# Substitutions in a minibinder against coenzyme PQQ synthesis D

The site on coenzyme PQQ synthesis D from Acidobacteriaceae posed a problem of mixed chemistry. Its hydrophobic side chains lay among charged ones, across both helices and loops, and covering such a surface risks cutting charges off from water.

Target sequence: MNLDSVPRLSLGCRLHPGGEALLIPEGALNLKGPAREVLARLDGKRSIAEIAADLLGEFPGVPAELIQQDVLALLERMQQRGVIRYEP

Starting minibinder, 88 residues: SVAEEIVDRALEALREDSRREVRRSGVSEEEFERFLRELREEALALGREEGIEDELDETEFRLLIHLRVIKEFRKWLDRAVAAGAASS

Computed backbone of the complex, before any changes:
């Protein structure tokens, strides 16, 4: 997984409408910190770099590089848990 | 502390990246420094919220703080510019 990867939720996983949990086949995972914001932007169309830029899109004066590696690290942990997939 | 270091580095990055925009806005250096001091206290309070600082690893906490300080900065600057235009 790298900044050009295009992530999406794994089959059977959905973000709860209230935004506080990720629904998975085994039940629900509580979402804390920035995970909610990142997972809400997984659409299978945007790369990790584009997602990082969108998180800061209301503030164009701050470079997305500040958060790119942190977003990548978060998604790699989610991928290890089997809740996301990505295109190469 | 690690939390204070993370907050201070995020605010330093914000200060450097926003410096040109703040100067063009006409907002005084005193107002900007006061805002940053208040923002620091808010960011530290967020870090002390029960469960967040202990449940997030350093990368997740850093991402949380960066997103929060950037969002608050944009809100503050927009209000400060609007107030300056009205009052002069």
């Amino acid at each position: 997984m790298n900044l050009d990867s295009v992530p999406r939720l794994s089959l059977g996983c959905r973000l709860h409408p209230g935004g506080e949990a990720l629904l998975i086949p085994e039940g629900a995972l509580n979402l804390k910190g920035p995970a909610r914001e990142v997972l809400a932007r997984l659409d299978g169309k945007r790369s990790i770099a584009e997602i990082a830029a969108d998180l800061l899109g209301e503030f164009p004066g701050v470079p997305a590089e500040l958060i790119q590696q942190d977003v990548l690290a978060l998604l790699e942990r989610m991928q290890q848990r089997g809740v996301i997939r990505y295109e190469p | 502390s690690v939390a204070e270091e993370i907050v201070d580095r995020a605010l330093e990055a914000l200060r450097e990246d926003s410096r040109r925009e703040v100067r063009r806005s006409g907002v005084s250096e005193e107002e900007f420094e006061r805002f940053l001091r208040e923002l620091r206290e808010e960011a530290l309070a967020l870090g002390r919220e029960e469960g967040i600082e202990d449940e997030l690893d350093e990368t997740e906490f850093r991402l949380l703080i960066h997103l929060r300080v950037i969002k608050e900065f944009r809100k503050w600057l927009d209000r400060a510019v609007a107030a300056g235009a009205a009052s002069s």

All structures and binding effects described here were computed, not measured. Each round made one substitution in the running best, initially the starting minibinder, and was judged against it.

## Round 1: tyrosine in place of Leu67

Tyrosine in place of Leu67 was predicted to impair binding and was dropped. The leucine, on binder helix 3, had only grazed target Pro34, Leu55, Leu56 and Ile67. The variant could not be placed reliably, so a poor fit of the larger, more polar ring was only an inference.

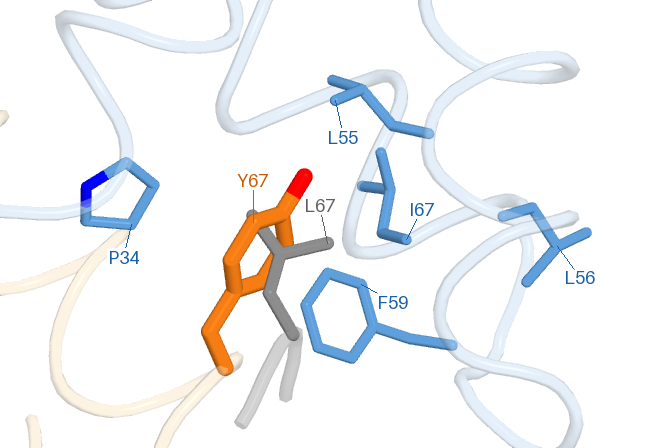
Tyrosine (orange) in place of binder Leu67 (gray), with target Pro34, Leu55, Leu56, Phe59 and Ile67 in blue. Each close-up shows one of several predicted models, with close polar atoms joined by dashes; the discussion ignores those that don't recur across predictions.

## Round 2: serine in place of Asp57

Serine in place of Asp57, on helix 3, left predicted affinity about the same and was not kept. A salt bridge to target Arg77 became a faint contact, suggesting that this charge pair was dispensable. Binder Phe73 also replaced Lys71 against target Phe59.

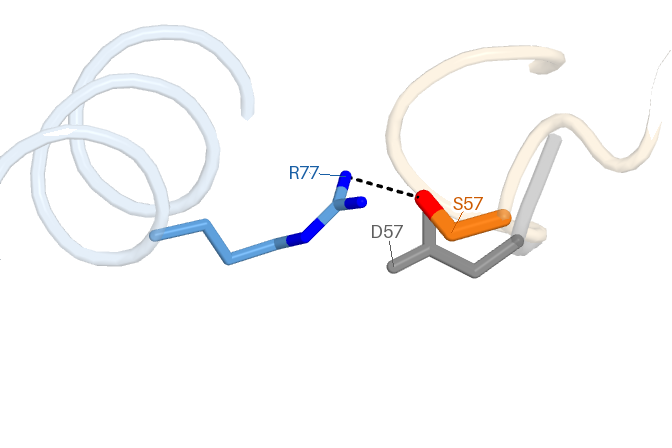
Serine in place of binder Asp57, with target Arg77.

## Round 3: aspartate in place of Glu53

Aspartate in place of Glu53 was predicted to improve binding and joined the running best. Neither loop residue touched the target steadily. Binder Glu60 gained contact with target Lys32, including a hydrogen bond to its backbone, while binder Glu55 and Asp57 lost salt bridges to target Lys32 and Arg77, respectively. The shorter side chain may have acted indirectly, through the loop.

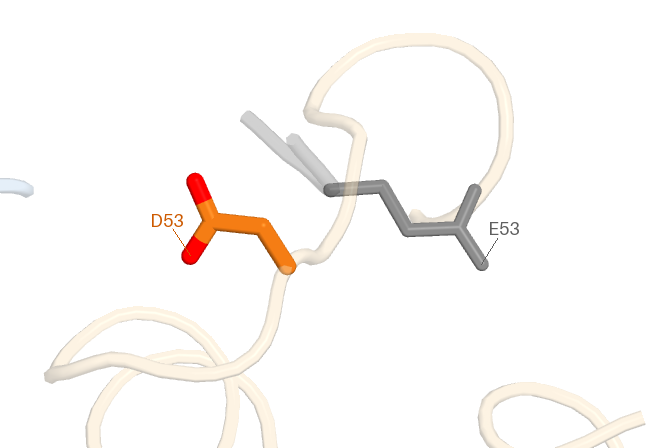
Aspartate in place of binder Glu53, with the old binder laid onto the new pose.

## Round 4: phenylalanine in place of Lys71

Predicted affinity decreased with phenylalanine in place of Lys71, so lysine stayed. On helix 3, it had rested against target Phe59. Aromatic rings can pair well, but this variant had no dependable pose to explain the loss.

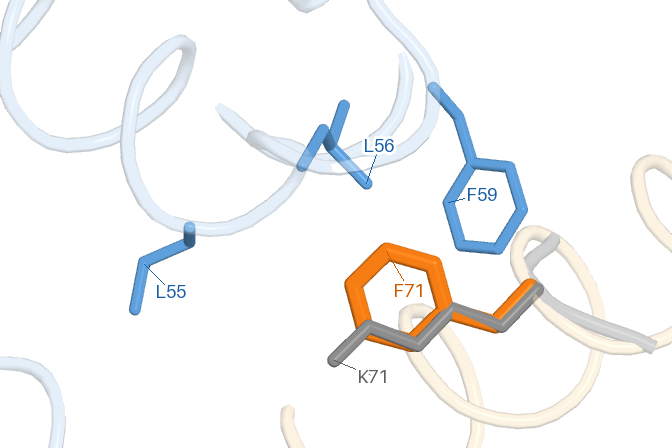
Phenylalanine in place of binder Lys71, laid onto the earlier pose, with target Leu55, Leu56 and Phe59.

## Round 5: tryptophan in place of Thr59

Tryptophan in place of Thr59 had a strongly negative predicted effect and was discarded. The helix 3 threonine had met target Ala73, Leu74 and Arg77, hydrogen bonding to the arginine. The variant's placement was uncertain, perhaps because the bulky indole was hard to accommodate against that target helix.

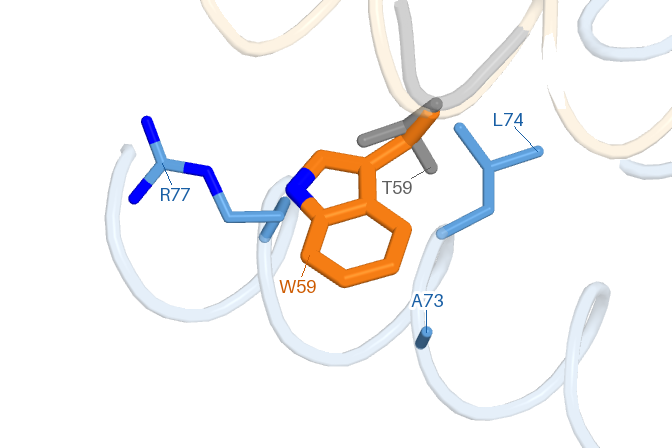
Tryptophan in place of binder Thr59, with target Ala73, Leu74 and Arg77.

## Round 6: valine in place of Leu63

Valine in place of Leu63 was predicted to weaken binding greatly, and leucine was retained. From helix 3, it had nestled among target Pro34, Ile67, Asp70 and Val71. No reliable complex emerged with valine, which plausibly fell short of this surface and is also less suited to helices.

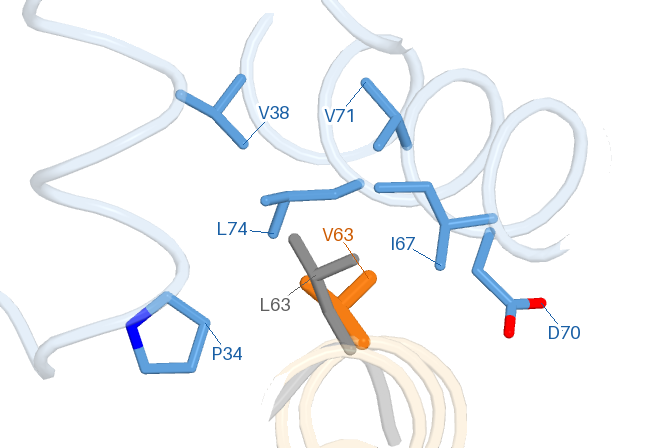
Valine in place of binder Leu63, with target residues including Pro34, Ile67, Asp70 and Val71.

## Round 7: threonine in place of Glu50

The predicted effect of threonine in place of Glu50 was neutral, and the running best stood. This helix 2 position traded its salt bridge with target Lys32 for simple packing, while binder Thr59 lost contact with target Leu74. The charge pair apparently offered little net advantage.

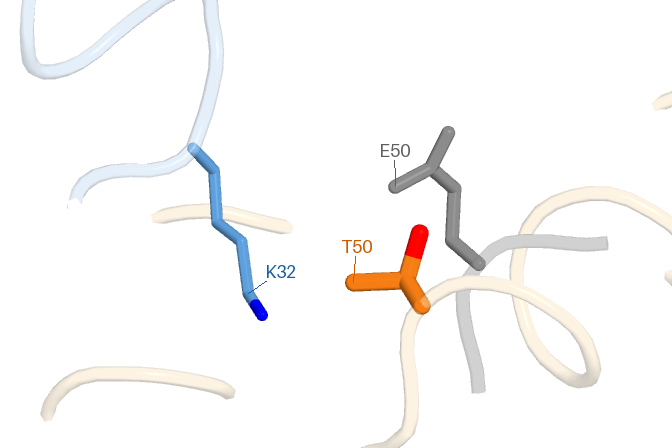
Threonine in place of binder Glu50, with target Lys32.

## Round 8: tyrosine in place of Ile70

Predicted affinity increased greatly with tyrosine in place of Ile70, which was carried forward. The helix 3 isoleucine had touched target Leu56, Val62 and Leu66, whereas tyrosine lay against Val62, Pro63 and Leu66. Aromatic rings often sit well on proline, which may explain the gain.

Binder Leu56, His66 and Leu67 also gained contacts with target Arg77, Leu66 and Pro34, respectively. Binder Asp17, Leu63 and Lys71 lost theirs with target Leu66, Val71 and Phe59, suggesting that the whole interface had resettled.

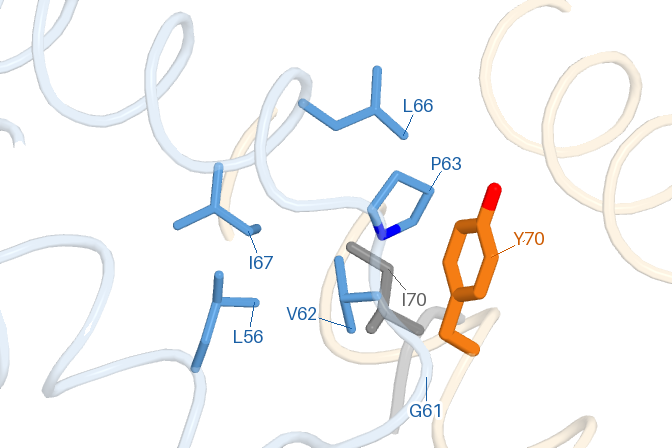
Tyrosine in place of binder Ile70, with target residues including Leu56, Val62, Pro63 and Leu66.

## Round 9: arginine in place of Leu63

Arginine in place of Leu63 was predicted to impair binding severely and was dropped. Leucine had contacted target Pro34, Ile67 and Asp70, while the variant found no trustworthy pose. Despite the nearby aspartate, burying a charge was probably costly. Together with valine, this suggested a need for both reach and nonpolar character.

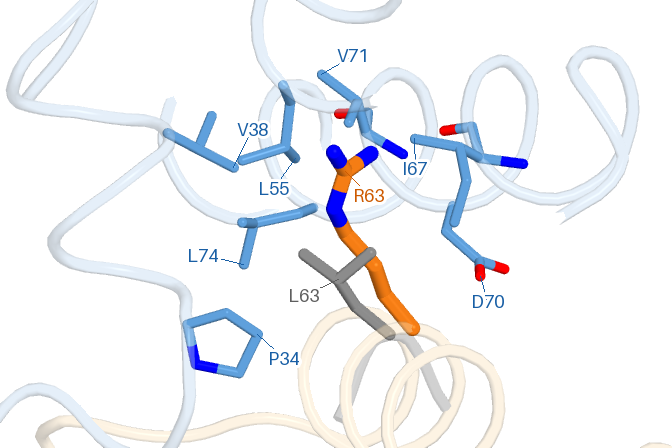
Arginine in place of binder Leu63, laid onto the earlier pose, with target residues including Pro34, Ile67 and Asp70.

## Round 10: phenylalanine in place of Leu56

Phenylalanine in place of binder Leu56 had a negative predicted effect and was not kept. Early in helix 3, leucine had leaned against target Arg77, Met78 and Arg81. The ring met target Leu74 and Met78 but left the arginines, so shape seemed to matter beyond hydrophobicity.

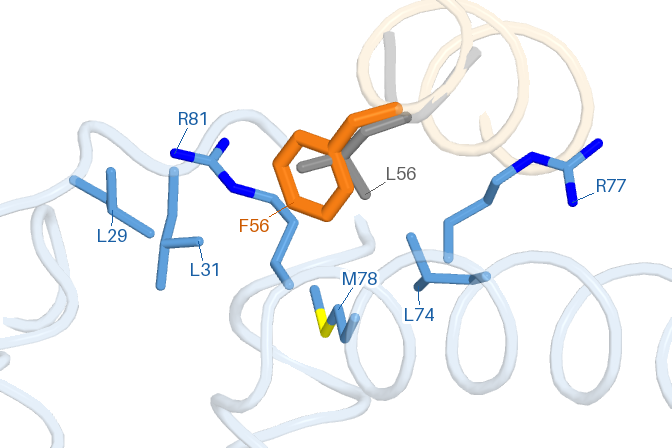
Phenylalanine in place of binder Leu56, with target residues including Leu74, Arg77, Met78 and Arg81.

## Round 11: glycine in place of Asp17

With glycine in place of Asp17, predicted affinity decreased sharply, so aspartate stayed. It had only brushed target Pro63. Glycine made no lasting contact, and binder Tyr70 gained one with target Gly61. These changes did not explain the loss, though flexible glycine may have destabilized helix 1, where it sat.

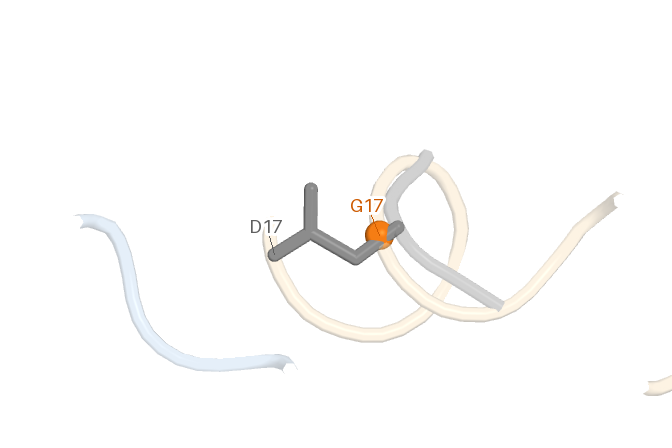
Glycine in place of binder Asp17, with the old binder laid onto the new pose.

## Round 12: lysine in place of Glu21

Lysine in place of Glu21 made little difference to predicted binding and was set aside. Neither residue on helix 1 engaged the target consistently, which probably explained why charge reversal was tolerated.

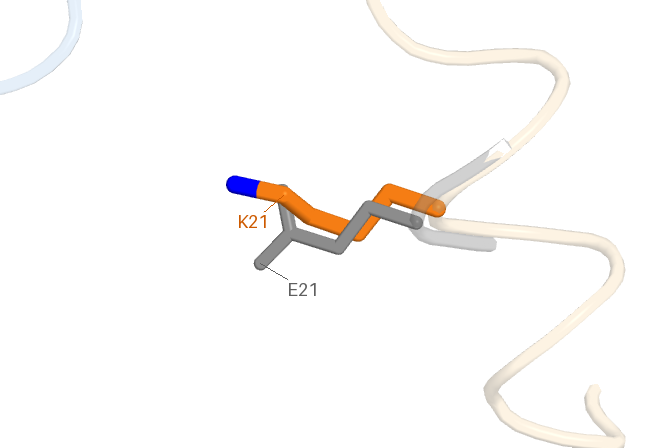
Lysine in place of binder Glu21, with no target residue near enough to draw.

## Round 13: aspartate in place of Glu55

Predicted affinity held roughly steady with aspartate in place of Glu55, and the running best was unchanged. Both helix 3 acids lay against target Arg77 and paired with its charge. Aspartate added a salt bridge to target Arg81, whose value may have been offset by the cost of shedding water.

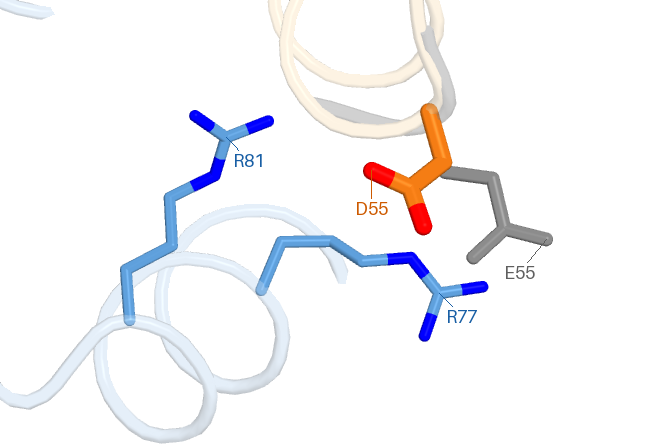
Aspartate in place of binder Glu55, with target Arg77 and Arg81.

## Round 14: aspartate in place of Leu56

Aspartate in place of binder Leu56 was predicted to weaken binding and was discarded. It formed salt bridges with target Arg77 and Arg81 but gave up leucine's contact with target Met78. Binder Asp54 lost its own bridge to Arg81. Binder Thr59 gained packing against target Arg77, while binder Glu55 and Arg62 lost theirs against target Arg77 and Asp70. Leucine's advantage over both replacements may have lain in spanning the methionine and the arginines together.

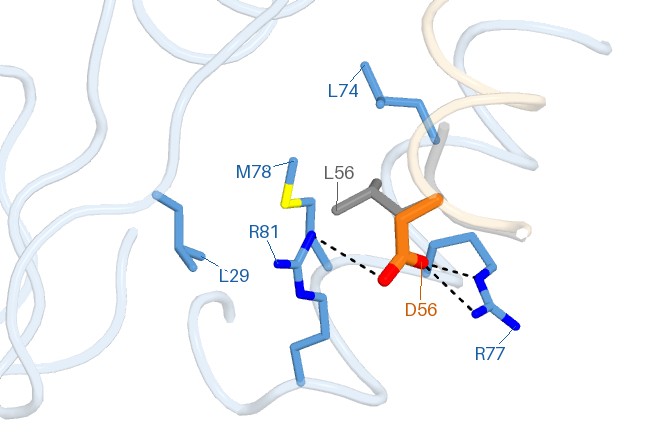
Aspartate in place of binder Leu56, with target residues including Arg77, Met78 and Arg81.

## Round 15: histidine in place of Leu64

Histidine in place of Leu64 was predicted to strengthen binding and entered the running best. On helix 3, it kept leucine's contact with target Pro34 and extended to Gly33. A flat, polar ring may suit the exposed backbone of this target loop.

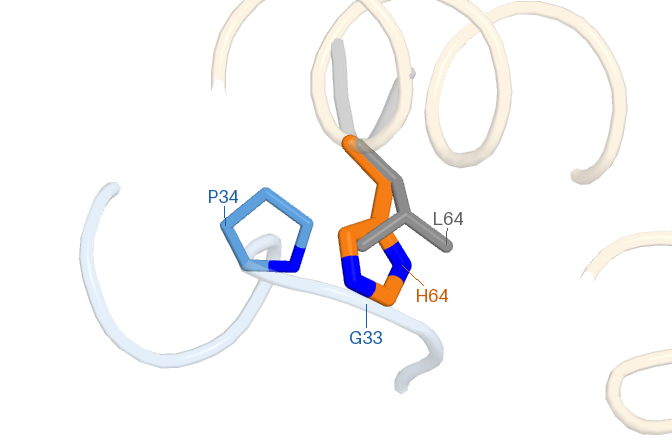
Histidine in place of binder Leu64, with target Gly33 and Pro34.

## Round 16: methionine in place of Glu60

Methionine in place of Glu60 had a neutral predicted effect and was not adopted. This helix 3 position lost its hydrogen bond to the target Lys32 backbone, stayed against Lys32 and Ala35, and added Leu31. Binder His66 and Leu67 gained contacts with target Asp70 and Val62, so extra packing may have compensated.

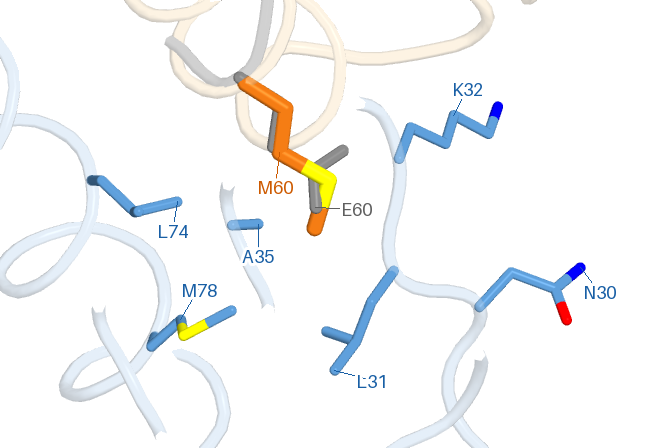
Methionine in place of binder Glu60, with target residues including Leu31, Lys32 and Ala35.

## Round 17: proline in place of Glu55

Proline in place of Glu55 left predicted binding essentially unchanged, and glutamate remained. Contact with target Arg77 survived without the salt bridge, and binder Leu63 regained target Val71. As with aspartate here, charge pairing seemed to matter little, and proline is often tolerated at the start of a helix.

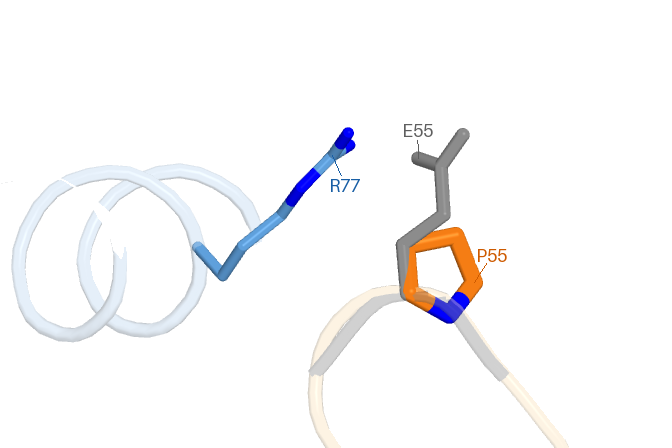
Proline in place of binder Glu55, with target Arg77.

## Round 18: tryptophan in place of Thr59

Tryptophan in place of Thr59, now on the updated running best, was predicted to impair binding and was dropped. It kept threonine's contacts with target Ala73 and Leu74 and added Arg77, but binder Leu56 lost Arg77 and binder Arg62 lost target Asp70. Binder Asp53 gained a salt bridge to target Lys32, and binder Tyr70 reached target Gly61. The loss was milder than in round 5, but both suggested that the indole was too bulky.

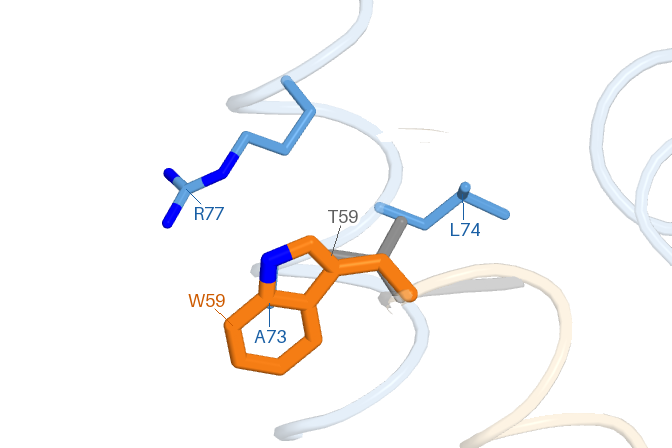
Tryptophan in place of binder Thr59, alongside target Ala73, Leu74 and Arg77.

## The overall best and what the target wanted

The overall best carried aspartate in place of Glu53, tyrosine in place of Ile70 and histidine in place of Leu64. Its interface was modelled with confidence, and it was predicted to bind far better than the start.

Final sequence: SVAEEIVDRALEALREDSRREVRRSGVSEEEFERFLRELREEALALGREEGIDDELDETEFRLHIHLRVYKEFRKWLDRAVAAGAASS

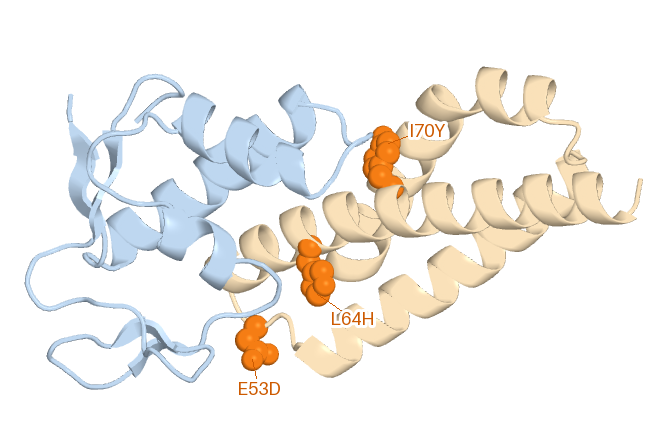
The final complex, with the target pale blue, the binder pale orange and the substituted side chains as orange spheres.

The predictions favored an interface carried by binder helix 3. They preferred leucine at 63 against target Pro34 and Ile67, leucine at 56 across target Met78 and the neighboring arginines, and compact threonine at 59. Rings suited the positions facing the target's loop prolines: tyrosine at 70 by Pro63, and histidine at 64 by Pro34. Aspartate was favored at binder positions 17 and 53 despite little direct contact, while individual salt bridges from positions 50, 55 and 57 appeared dispensable when tested.

In the binder, the predictions argued against shortening or charging Leu63, replacing Leu56 with phenylalanine or aspartate, and placing glycine at 17. They also disfavored tryptophan at 59, tyrosine at 67 and phenylalanine at 71, so the value of a ring depended on where it sat.